# Fitting a helical minibinder to a Fulvivirga response regulator

The site on this Fulvivirga response regulator transcription factor posed a mixed chemical problem: exposed hydrophobic side chains lay among arginines, lysines and hydroxyl groups. A binder had to cover the greasy patches without stranding the polar groups beside them.

Target sequence: MANDTRLLIVEDDPNLGEVLNEYLRLKGFTTVLCRNGEEGGNAFAGGTFDLIILDIMMPKKDGLTLAREIRNTSQIPIIFLTARNQREDVITGLAAGADDYMVKPFSMEELLLRIKAILRRSAPVREDIFTEIKIGELLFNPLTRTLSNGKEGWNLTSRESDLLCLMAKNMNRITSRKQALTEIWGDDSYFNARSMDVYINKLRKHLKADNNLQIITVHGEGFKLVNLS

Starting binder, 85 residues: NDEEDFVEKLMDIVSFYLNEYFEKGYDKKDLEELADEILDLIEMRPGPVDEVVEELVSDLEEGAGDDKLFREFIKVVKEKYKERQ

The predicted pose of the binder on its target:
Amino acid sequence: MANDTRLLIVEDDPNLGEVLNEYLRLKGFTTVLCRNGEEGGNAFAGGTFDLIILDIMMPKKDGLTLAREIRNTSQIPIIFLTARNQREDVITGLAAGADDYMVKPFSMEELLLRIKAILRRSAPVREDIFTEIKIGELLFNPLTRTLSNGKEGWNLTSRESDLLCLMAKNMNRITSRKQALTEIWGDDSYFNARSMDVYINKLRKHLKADNNLQIITVHGEGFKLVNLS
Amino acid sequence: NDEEDFVEKLMDIVSFYLNEYFEKGYDKKDLEELADEILDLIEMRPGPVDEVVEELVSDLEEGAGDDKLFREFIKVVKEKYKERQ
């Protein structure tokens, strides 16, 4: 049995809350439904969850405040539910640390797909979680997001680390642009692709610490991390 | 570091809205409001505002290449930031 994936649902609308709870239980999740941010905060503190579905607009404690409190102690994935009103709600939700958002009304099937995608991205690296990855003469630790030559070290951002991890798994082979965008950004949209190029170039600068390492652009296909030694 | 991770988050927000604008259309007011909201987020954060804005603009410029919408947004961010100083 897939271990119980536990979802915390914080939604003040009793009809939507019940529908979410029943649907996700039918799909095999263990769920806890809370009707406001205060209940949500208490449930989060008292339990263990794999993902939170959180309405932005709630009485007592709004979803934005709750997300900020959760981020003080946890990196648990958060999906915000929001009314399609103002860009401000989406911006503040994403800035508060949400992993995704859904505009009401939404289909339950769309929500399910987003939950699954987020949980797949958040899964820990299984076989090598305690092992640094050697890339040429450099040592890359994806858990701490650090790169080192044994004497000096430097930190990578989340995007840089995710990209390097993916390219290292494909060392000397092409990492497809579509795969990288879909796995790391969630989709291969035009402006996400332009953002990825920024982080590829930052990785090129970091990798200059080993003269034999290069990231080669393969036009129309993707990138290749190579060791020329 | 925390600053570079924050700039990554801002880049994600910008990319999300530029994709929306590209698909659904926009006017200059949309870009001005997004720029103001991004700058508000930066100013609300403790730490060096100027350095975060400079890093964001640098990353936006590198990502933009010759894309017209991206470059228009960068111009609006710079104008709004100058007005706030």

All structures and effects described here came from structure prediction, and binding was never measured. Each mutant of the binder was compared with the parent sequence, the best design up to that point.

## 1. E8N+D30H+A64G

E8N+D30H+A64G scored far below the parent sequence. Binder Glu8 had hydrogen-bonded to target Thr157 and the Arg159 backbone, and binder Ala64 had bonded through its backbone to target Arg194; position 30 was peripheral. The mutant could not be placed reliably, so a shortened side chain at 8 and a helix loosened by glycine remained only possible causes.

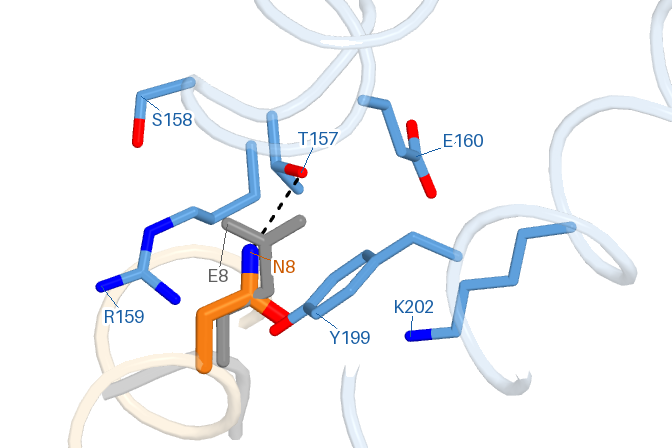
E8N near target Thr157, Arg159 and Tyr199, with the old side chain gray, the new one orange and target residues blue. In every panel, a dashed line is a polar contact in that particular model; some don't hold up in repeat predictions, and the text doesn't count them.

## 2. S15A+Y17F+E62M

S15A+Y17F+E62M left predicted affinity essentially unchanged, and the parent sequence stayed. The binder gave up hydrogen bonds from position 15 to target Phe191 and Ser195, from 17 to Arg87, and from 62 to Asn201, but kept its packing at each position. Those bonds may have been worth little more than bonds to water.

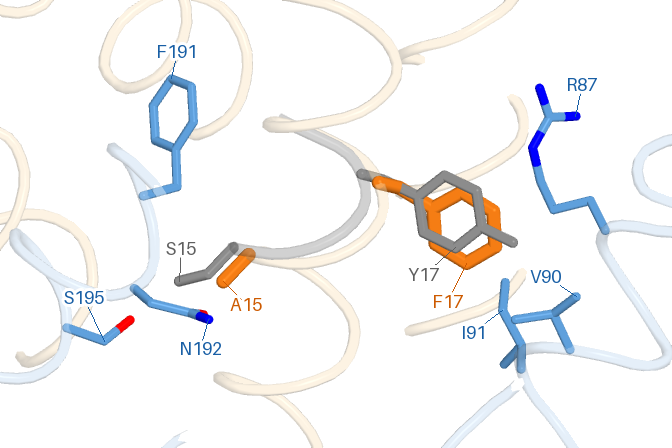
Y17F and S15A with target Arg87, Val90, Ile91, Phe191 and Ser195.

## 3. D5Y+K9L+F16I

Predicted affinity fell sharply with D5Y+K9L+F16I. Binder Tyr5 traded a salt bridge with target Arg145 for hydrogen bonds to Asp100 and Arg114. Binder Leu9 met target Leu94 and Tyr101, while position 16 moved from Tyr101 to Arg87. The salt bridges from binder helix 2 to that arginine disappeared, suggesting a shifted, less favorable fit.

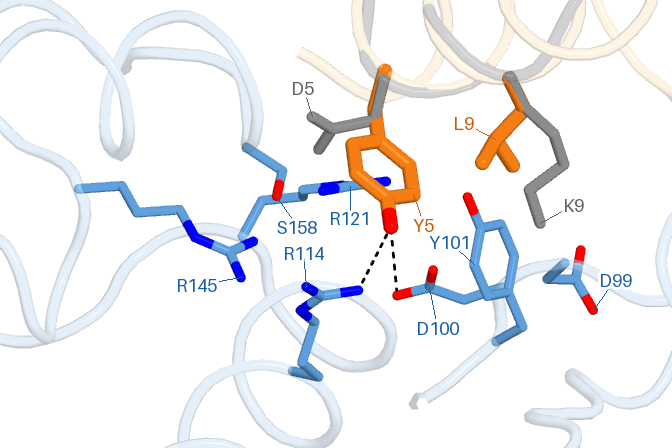
D5Y and K9L near target Asp100, Tyr101, Arg114 and Arg145, with the old binder overlaid on the new pose.

## 4. F16W+Y21K

F16W+Y21K had a strongly negative predicted effect. Binder Phe16 had rested against target Tyr101, and binder Tyr21 had grazed target Arg87. No trustworthy complex emerged, but tryptophan may have been too bulky, or lysine unwelcome beside an arginine.

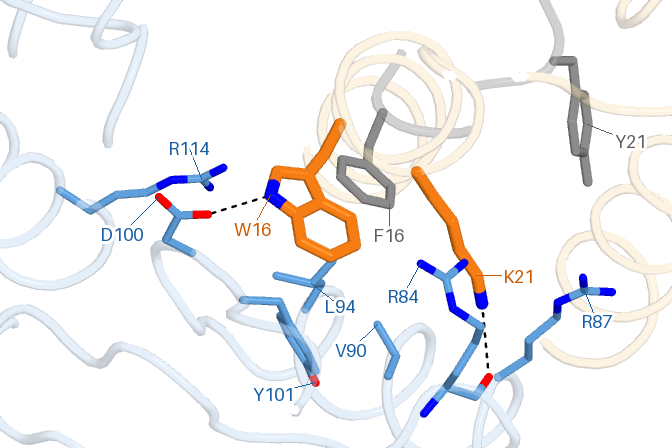
F16W and Y21K near target Arg84, Arg87 and Tyr101.

## 5. D5E+G63A

D5E+G63A scored above the parent sequence and replaced it. The longer binder Glu5 hydrogen-bonded to the side chain and backbone of target Ser158, where aspartate had paired with Arg145. Binder Ala63 kept the backbone bond to target Arg194 and added packing against it. Alanine also suits a helix better than glycine does, so either mutation could have contributed.

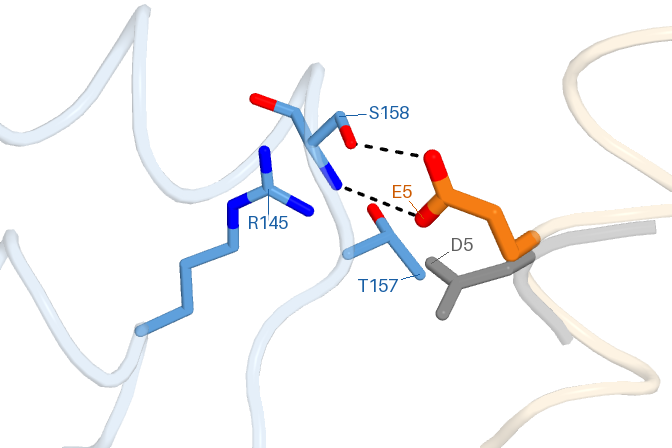
D5E with target Arg145, Thr157 and Ser158.

## 6. S15M+Y21D

S15M+Y21D was predicted to weaken binding. Binder Met15 lay against target Phe191 and Ser195 without serine's hydrogen bonds. Binder Asp21 replaced a hydrogen bond to target Arg87 with salt bridges to Arg84 and Arg87, while binder Glu33 lost its own. Since alanine had been tolerated at 15, methionine's bulk was a likelier problem than the missing hydroxyl.

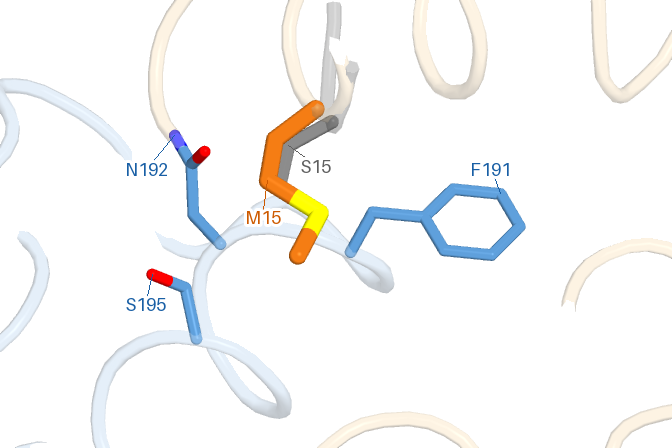
S15M with target Phe191, Asn192 and Ser195.

## 7. E37I+L41Y

With E37I+L41Y, predicted affinity was lower. Binder Ile37 extended its contact from target Ile91 to Arg87 and Val90, and binder Tyr41 left Ile91 for Leu94 and Ala95, bonding to the Leu94 backbone. Binder Ile13 and Tyr17 lost packing on that same target helix, so the gains on helix 2 seemed to come at the expense of helix 1.

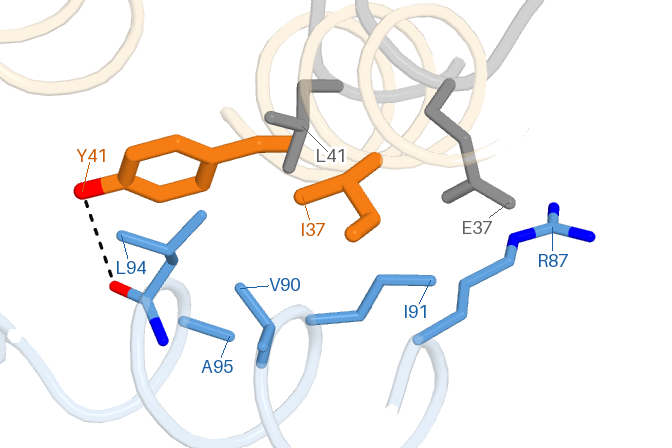
E37I and L41Y with target Arg87, Val90, Ile91, Leu94 and Ala95.

## 8. F16A+D59L

F16A+D59L scored well below the parent sequence. Binder Ala16 scarcely reached target Tyr101, whereas phenylalanine had covered both Tyr101 and Val103. Binder Leu59 lost the salt bridge to target Lys202 and most of the contact with Val198. Two separate parts of the interface thinned at once, and their costs could not be separated.

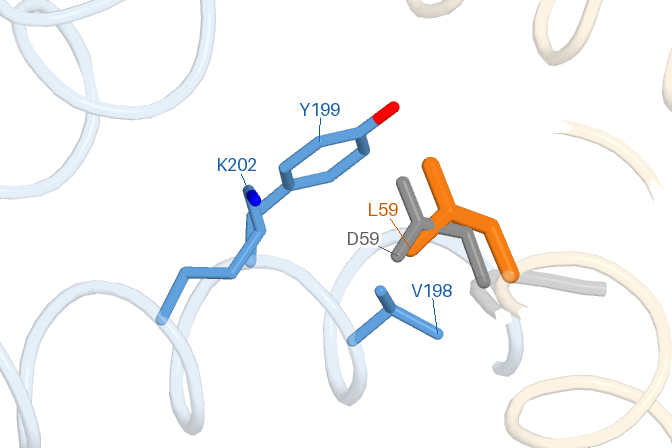
D59L with target Val198, Tyr199 and Lys202.

## 9. N1D+E8M+L34F

The predicted effect of N1D+E8M+L34F was negative. Binder Met8 still lay against target Arg159 and Tyr199 but could not reproduce glutamate's hydrogen bonds to Thr157 and the Arg159 backbone, a plausible cost. Binder Asp1 drew away from target Asn155, and binder Asn19 lost its hydrogen bonds. New packing of binder Phe34 on target Arg87 and Ile91 did not compensate.

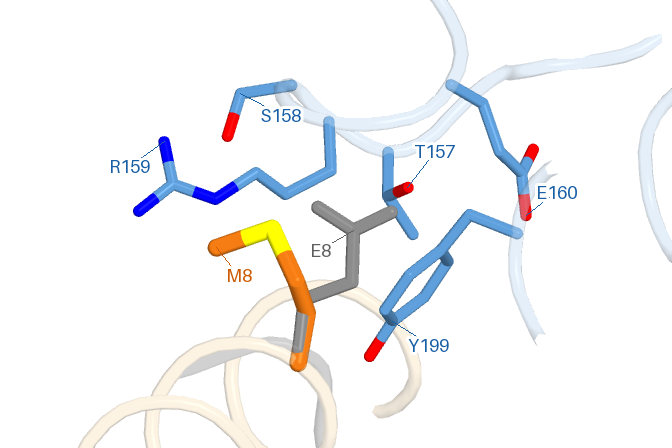
E8M with target Thr157, Ser158, Arg159 and Tyr199.

## 10. S15A+N19Q+E33K

Predicted affinity rose with S15A+N19Q+E33K, which became the parent sequence. Binder Ala15 gave up serine's hydrogen bonds and nestled against target Phe191 and Asn192. Binder Gln19 exchanged a bond to target Ser189 for one to the Tyr190 backbone, keeping the bond to Phe191. Position 33 lost its salt bridge with target Arg87, while binder Asp12 gained a bond to target Trp185. S15A had appeared in a neutral mutant earlier, making glutamine's reach an attractive but unproven explanation.

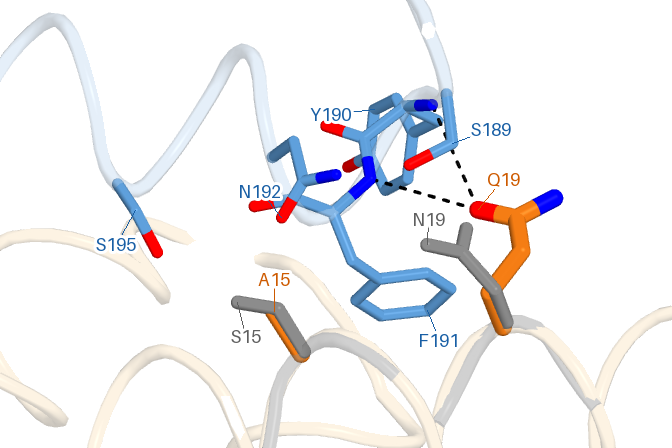
N19Q and S15A with target Ser189, Tyr190, Phe191 and Asn192, the old binder overlaid on the new pose.

## 11. E55F+E62K+F70Y

E55F+E62K+F70Y lowered predicted affinity. Binder Lys62 lost the hydrogen bond to target Asn201 and brought positive charge near Lys205. Methionine had shed that bond without a net penalty, so repulsion was the more plausible cause. Binder Tyr70 packed on target Phe191 and Arg194 as before, and position 55 lost only a glancing contact with Lys202.

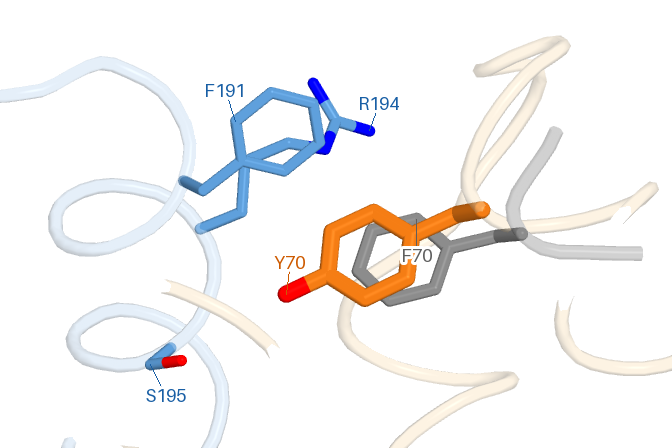
F70Y with target Phe191, Arg194 and Ser195.

## 12. N1S+L69M

N1S+L69M scored level with the parent sequence and was not carried forward. Binder position 1 lost a marginal contact with target Asn155. Binder Met69 lay against target Phe191 just as leucine had, suggesting that either flexible hydrophobic side chain could serve.

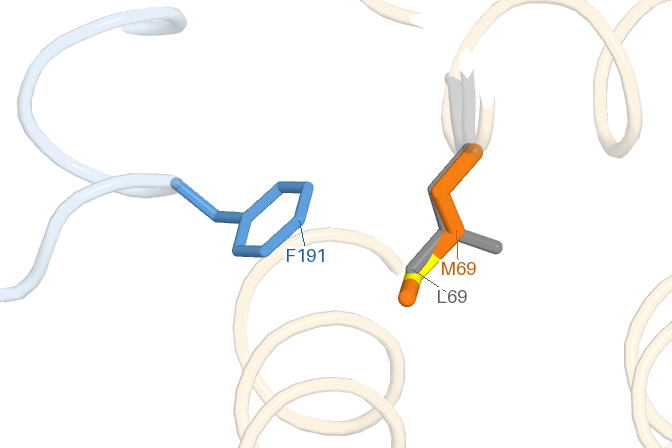
L69M beside target Phe191, with the old binder overlaid on the new pose.

## 13. D12N+L41I+F70S

Predicted affinity was lower for D12N+L41I+F70S. Binder Asn12 kept only a hydrogen bond to target Arg159, losing the salt bridge and the bond to Trp185. Binder Ile41 retained target Ile91 and Ala95 but missed Leu94. Binder Ser70 was too small to cover target Phe191 and Arg194. Any of these losses could have mattered.

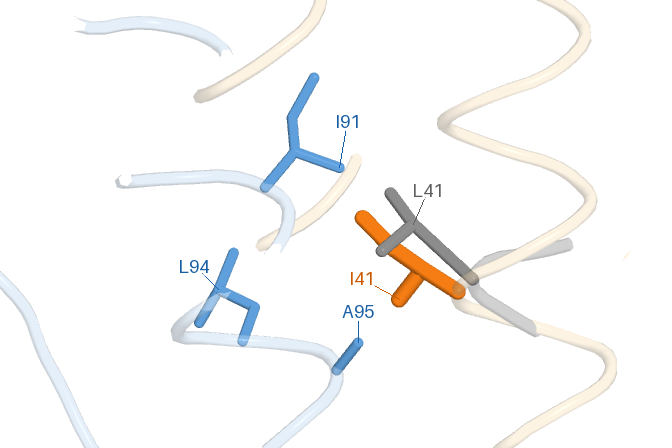
L41I with target Ile91, Leu94 and Ala95.

## 14. E55D+D59E

E55D+D59E was predicted to weaken binding, although both charges were conserved. Binder Glu59 kept the salt bridge with target Lys202 and the packing on Val198, while binder Asp55 lost only a faint contact with Lys202. The contacts offered no clear explanation.

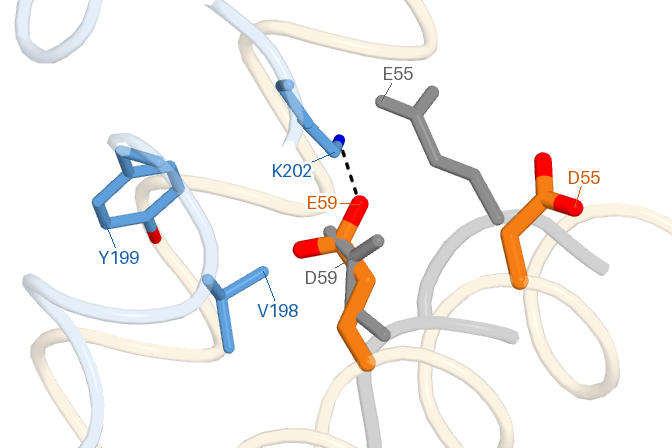
D59E and E55D with target Val198, Tyr199 and Lys202.

## 15. E5D+A15L+M44E

E5D+A15L+M44E scored below the parent sequence. Binder Asp5 held target Arg145 but no longer reached Ser158, and binder Glu44 abandoned methionine's contact with target Ala95. Binder Leu15 packed on target Phe191 and Ser195 instead of Phe191 and Asn192, while binder Gln19 lost its bonds to the target backbone. As with methionine, bulk at 15 may have disturbed the fit.

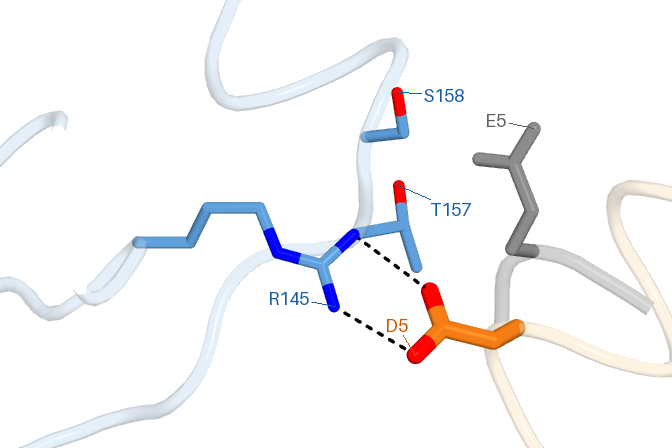
E5D with target Arg145, Thr157 and Ser158.

## The resulting design

The best design was mutant 10, carrying D5E+S15A+N19Q+E33K+G63A. It scored far above the starting binder and had a confidently predicted interface.

Final sequence: NDEEEFVEKLMDIVAFYLQEYFEKGYDKKDLEKLADEILDLIEMRPGPVDEVVEELVSDLEEAAGDDKLFREFIKVVKEKYKERQ

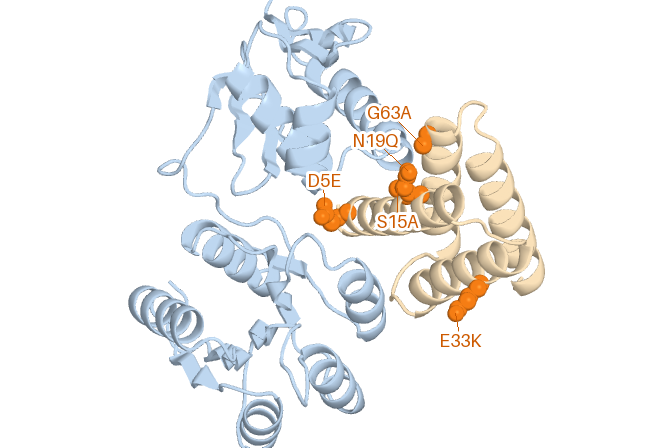
The final complex, with the target pale blue, the binder pale orange and side chains that differ from the start as orange spheres.

## What the target wants

Because mutations came in groups, single-position preferences remained inferences. The predictions favored an acidic face on binder helix 1: Glu5 reaching target Arg145 and Ser158, Glu8 bonding to Thr157 and the Arg159 backbone, and Asp12 engaging Arg159 and Trp185.

Around target Phe191, they favored hydrophobic binder residues at 18, 22, 69 and 70, a small one at 15, and Gln19 bonding to the target backbone. Binder Ala63 and Ala64 held target Arg194, with Asp59 paired to Lys202. Binder Ile13, Tyr17, Leu41 and Met44 covered the target patch of Ile91, Leu94 and Ala95, whereas salt bridges to Arg87 appeared dispensable.

The predictions argued against bulk at binder position 15, replacing Phe16, Leu41 or Asp59, removing the acids at 8 and 12, shrinking Phe70, and placing positive charge at 62 near target Lys205.